Designing a minibinder against a NIPSNAP family protein

The target, a NIPSNAP family protein from Microbacteriaceae: MITIHLRYQIDPEQLDTFTEYGRRWIRLVNRLGGDHHGYFLPAEGDNDEAFALFSFPSLAAYEQYRRAAETDQECIDAYELVRGTGCIVRFERRFQTPLFGDAAVMGEPA

The starting binder, 64 residues long: GPRRSLTREEAEAVIRRMARDYPEYIGPNGSVYITQDELRALLRRNFGLSDANIERVVAMLRRP

The site spans target strand residues V89 to F95, helical residues including R66, R67, E70 and Y79, and a largely aromatic pocket around L6, W25 and F54. The structures, and every verdict on whether binding rises, falls or holds, come from computation rather than measurement. Each mutant is compared with the baseline, the best design so far. Swaps always name binder residues.

Q: What do S5P, E12K and R62A do to the starting binder?

A: Computed binding goes up, and this mutant becomes the baseline. E12K removes a negative charge from helix 1 near target E70, plausibly easing repulsion. In helix 3, alanine 62 still rests against target Y79 and F91 but loses I88. Position 5 has no steady target contact either way. No swap can be credited alone.

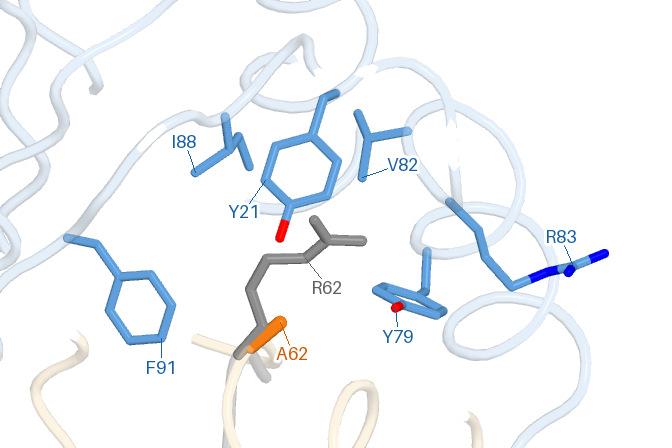
R62A near target Y79, I88 and F91, with the old side chain gray, the new one orange and target residues blue. In every panel, a dashed line is a polar contact in that particular model; a bond that most other predictions lack is treated as absent in the text.

Q: How do S31G, Q36H and L61I fare?

A: Computed binding drops sharply. Glycine gives up the loop serine's hydrogen bond to the target R93 backbone and its packing on target E92. That loss may outweigh the histidine's new contacts with target V89 and R90. Position 61 keeps its backbone bond.

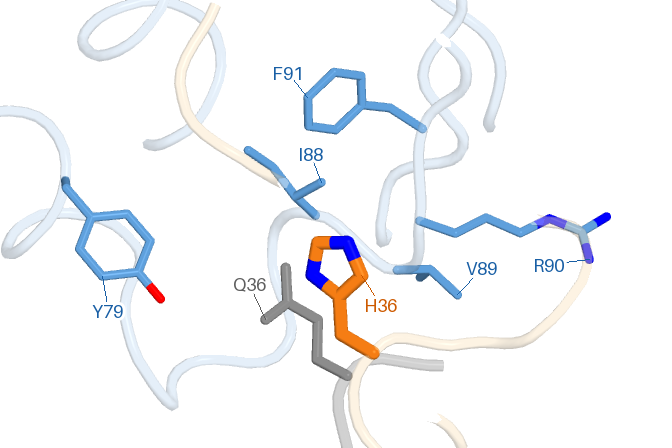
Q36H beside target V89 and R90.

Q: What happens with G30A and P64L?

A: They are predicted to destabilize the complex severely, leaving no reliable binding arrangement. The terminal proline had nestled against target L6, W25 and F54. Leucine may fit there poorly, or alanine may strain a loop that relies on glycine's flexibility.

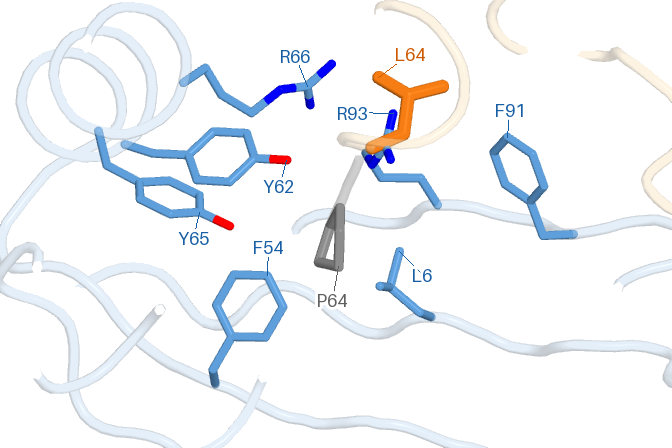
P64L near target L6 and F54, with the mutant laid onto the earlier design's pose.

Q: What is the effect of N29F, S31D and E55D?

A: Computed binding goes down, and the binder shifts. The phenylalanine reaches target L59, Y62 and E63, but aspartate 31 trades the serine's hydrogen bond for packing on target F95. Aspartate 55 lies against target G86, and binder R8 loses its packing on target R67 and E70.

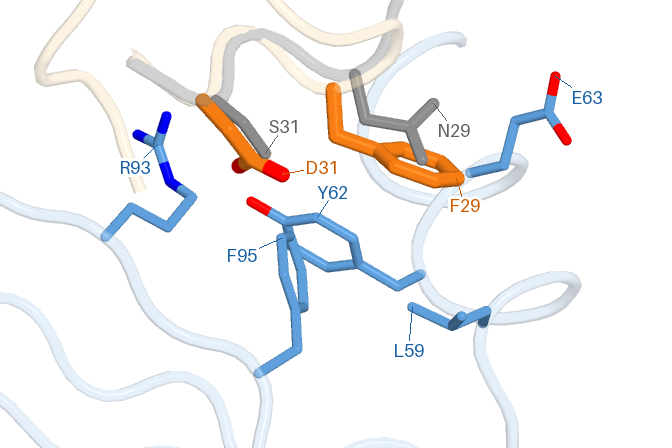
N29F and S31D near target Y62, R93 and F95, with the old binder laid onto the new pose.

Q: What follows from V32L and P64N?

A: The pair is predicted to destabilize the complex greatly. Leucine keeps the valine's backbone pairing and packing with target F91, while asparagine adds hydrogen bonds to target Y8, Y21 and Y39. Those bonds may not repay the cost of burying an amide and losing proline's rigidity.

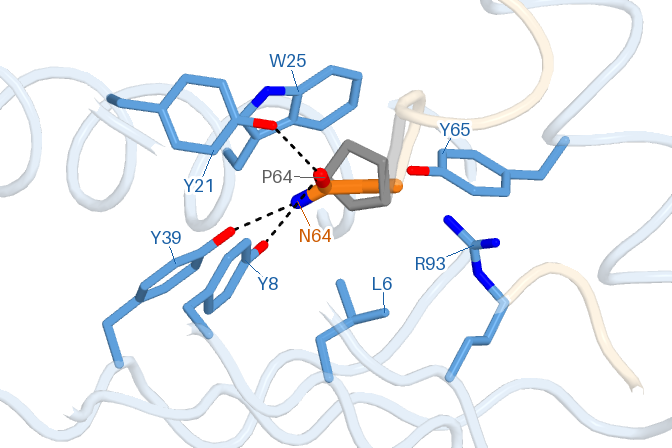
P64N among target Y8, Y21, W25 and Y39.

Q: How does the binder respond to A11Q and Q36E?

A: These swaps are predicted to stabilize the complex, and both join the baseline. In helix 2, glutamine 36 had only grazed the target, whereas glutamate hydrogen-bonds to the target G84 backbone. Binder E55 also gains a salt bridge to target R83, so acidic groups seem suited to this area. Position 11 makes no steady contact.

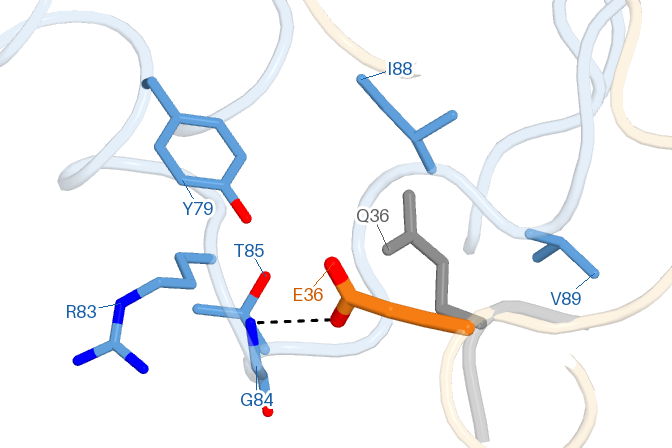
Q36E near target R83 and G84.

Q: What do S31N, R40A and A59G do?

A: Computed binding falls steeply. Asparagine keeps the serine's contacts, and R40A removes a positive charge near target R83, neither of which explains the fall. Glycine 59, however, loses most contact with target Y79 and may loosen helix 3.

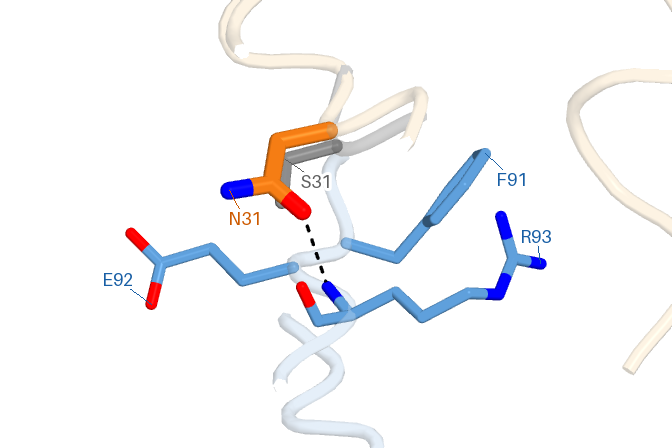
S31N beside target E92 and R93.

Q: How do V32I and E55T turn out?

A: A large drop in computed binding follows. Isoleucine retains the contacts with target F91. Threonine still hydrogen-bonds to target R83 but cannot form the glutamate's salt bridge, a possible cause. Binder R8 also loses a salt bridge to target E63.

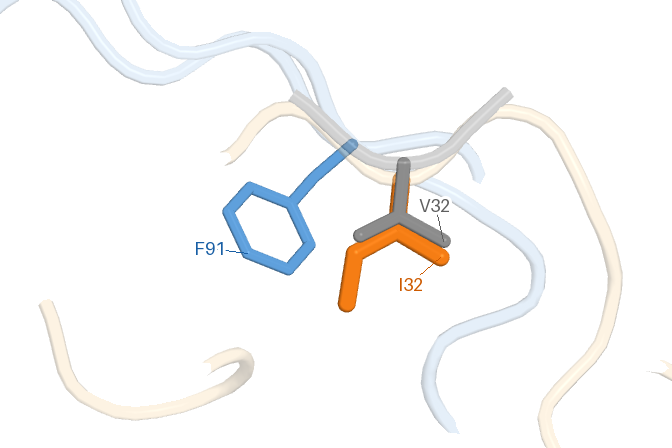
V32I beside target F91.

Q: What comes of N29K, R40A and P64Q?

A: The complex is predicted to be strongly destabilized. Lysine 29 loses a backbone bond to target R93, and alanine 40 has no steady contact. Glutamine 64 bonds to target Y8, Y21 and Y39 but leaves F54, again suggesting that polar bonds are a poor substitute for proline's fit.

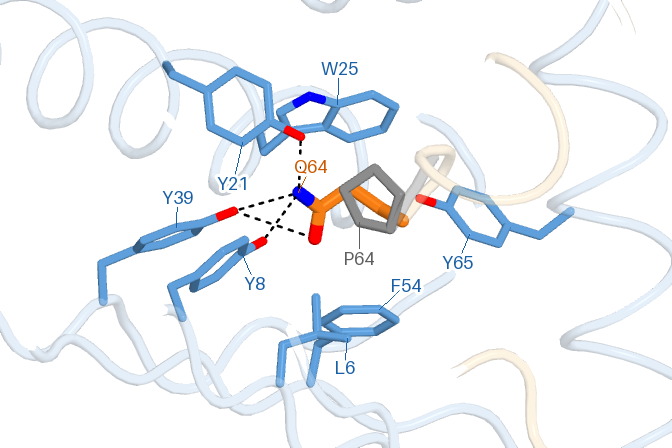
Q64 from the P64Q swap among target Y8, Y21, Y39 and F54.

Q: What about I34E and A59L?

A: Computed binding declines. Either residue at loop position 34 only brushes target V89 and R90, and leucine meets target Y79 as alanine did. Binder Y33 loses its packing on target E92, but the contacts offer no clear explanation.

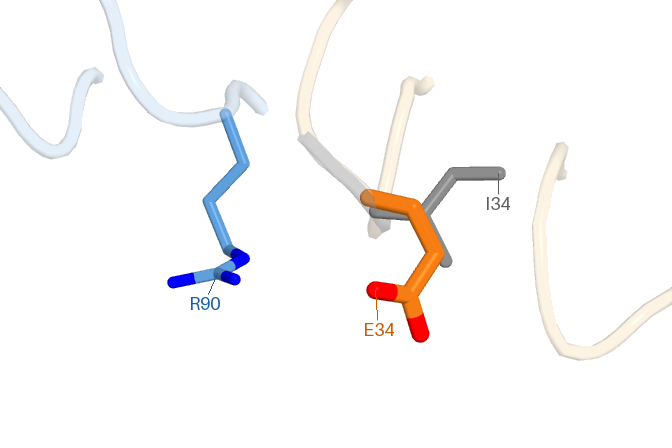
I34E near target R90.

Q: What happens with R8F, E55D and A59R?

A: Computed binding rises, and all three swaps enter the baseline. Phenylalanine 8 lies against target R66, R67 and E70, giving up salt bridges to E63 and E70 but ending a like-charge encounter with R67. Arginine 59 now pairs with target E70 and bonds to its backbone while packing on Y79. Aspartate 55 preserves the bridge to target R83. The positive charge may simply be better placed on helix 3.

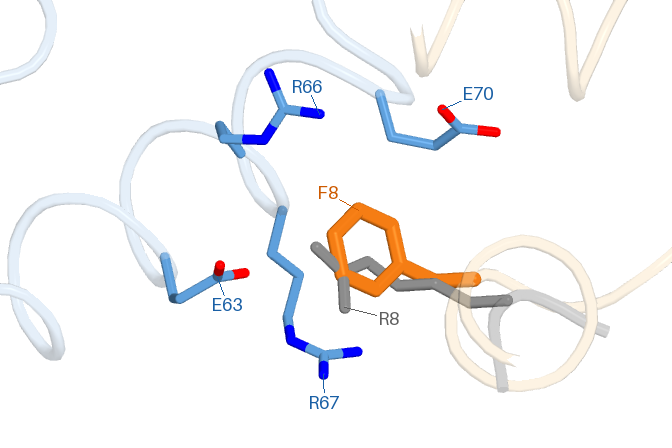
R8F near target R66, R67 and E70.

Q: How do N29Y, R59Q and L61I perform?

A: They are predicted to destabilize the complex. Positions 29 and 61 keep their contacts. Neutral glutamine 59 still touches target Y79 but loses both links to target E70, and binder R63 loses its bridge there too. The missing charge pairs are a likely cause.

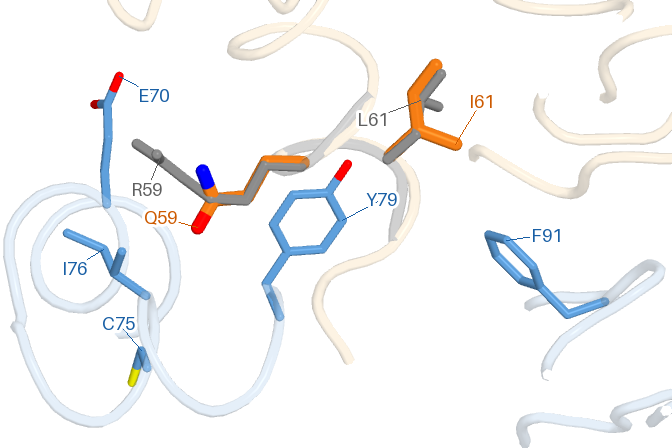
R59Q and L61I with target E70, Y79 and F91.

Q: What do F8N, V32W and A62K bring?

A: Computed binding goes down a long way. Asparagine 8 abandons the ring's packing on target R66, R67 and E70, which may be costly. Tryptophan spreads across target I88 to F91, but neighboring binder Y33 loses its backbone bond to target R90. Lysine 62 keeps the alanine's contacts.

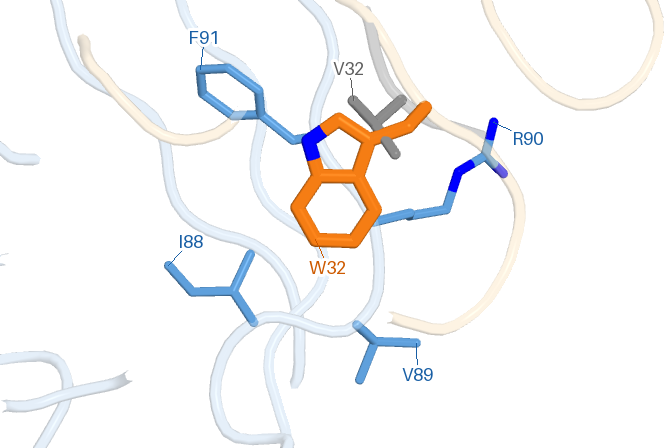
V32W along target I88, V89, R90 and F91.

Q: What results from E9I, S31T and P64I?

A: The predicted destabilization is severe, and no trustworthy arrangement emerges. Isoleucine 9 cannot form the glutamate's salt bridge to target R67, and threonine adds bulk at the serine's bonding position. As with P64L, a larger hydrophobic residue replaces proline, though the swaps' effects cannot be separated.

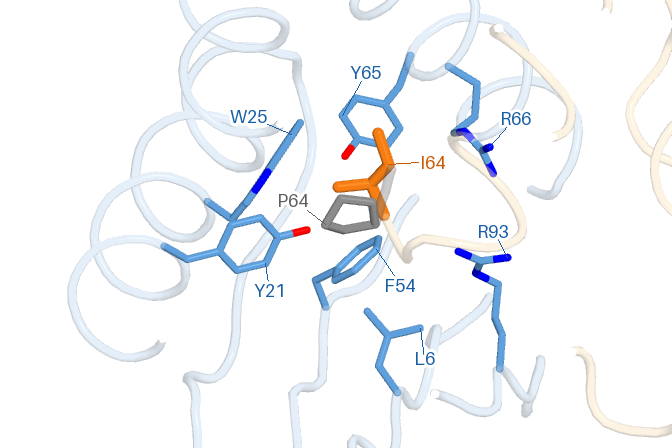
P64I near target L6, W25 and F54.

Q: How do I34H, D55R and R59Q fare?

A: Computed binding plunges, and the binder moves. Arginine 55 cannot pair with positive target R83 as aspartate did, and glutamine 59 forfeits the bridge to target E70. Losing both probably unsettles helix 3. Position 34 remains marginal to the interface.

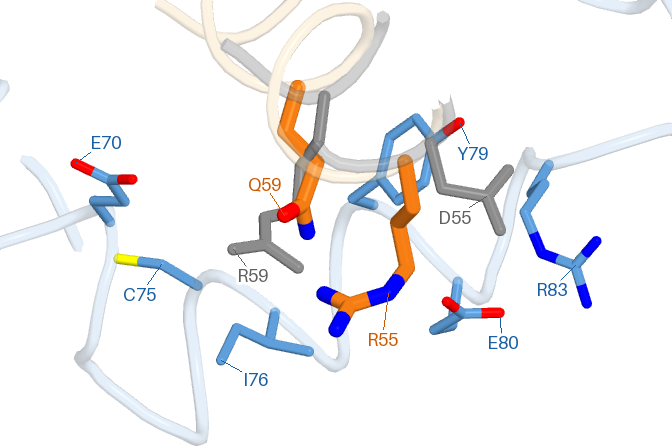
R59Q and D55R near target E70, Y79 and R83.

Q: What is the effect of E9Q and S31N?

A: They are predicted to destabilize the complex markedly. Glutamine resembles glutamate in shape but lacks its charge, and the bridge to target R67 disappears. Asparagine 31 keeps the serine's contacts, yet it also appeared in an earlier steep fall, so either swap could be responsible.

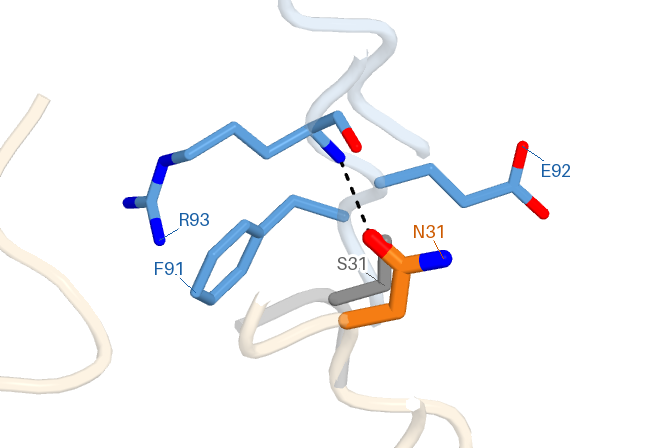
S31N next to target F91, E92 and R93.

Q: What follows from N29Y, E36Y and R59L?

A: Computed binding is much lower. Tyrosine 29 loses the backbone bond to target R93. Tyrosine 36 exchanges the bond to target G84 for packing on I88 and F91. Leucine 59 packs on target I76 and Y79, but both it and binder R63 lack a bridge to target E70. The added packing apparently cannot replace these polar links.

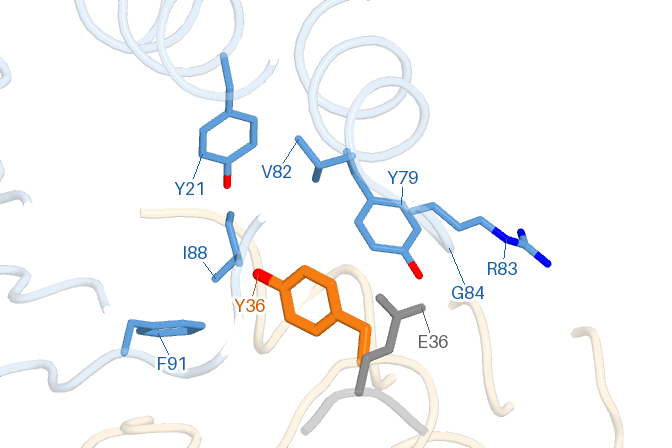
E36Y near target G84, I88 and F91.

The best design carries S5P, R8F, A11Q, E12K, Q36E, E55D, A59R and R62A. Its computed binding is far above the starting binder's, and its interface is confidently predicted.

Its sequence: GPRRPLTFEEQKAVIRRMARDYPEYIGPNGSVYITEDELRALLRRNFGLSDANIDRVVRMLARP

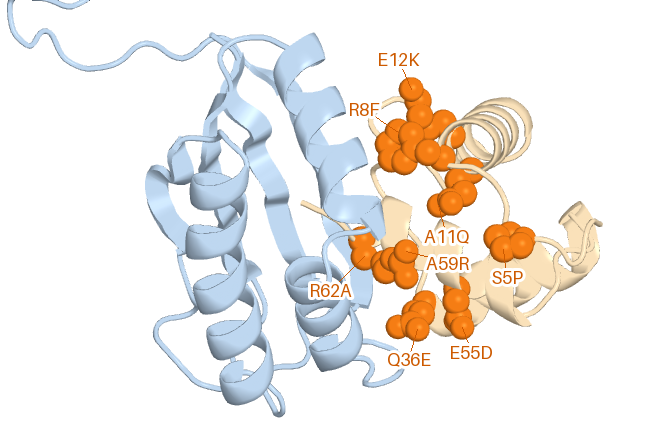
The whole final complex, with the target pale blue, the binder pale orange and side chains that differ from the start as orange spheres.

Because the swaps came in groups, preferences at single positions are inferences. The predictions favor a binder loop that follows the target strand, with S31 bonding to the target R93 backbone and a compact V32 against target F91. They also favor binder P64 in the pocket of target L6, W25 and F54. Every mutant altering one of these three positions lowers computed binding, even when it keeps or adds contacts.

Around the target helices, the predictions favor matched charges: binder E9 for target R67, an acid at binder 55 for target R83, and binder R59 and R63 for target E70. Binder F8 supplies a ring against target R66 and R67, E36 bonds to target G84, and a small A62 suffices beside target Y79. They disfavor neutralizing or reversing the paired charges, enlarging binder positions 29, 31 and 32, and replacing the terminal proline with a bulkier or polar residue.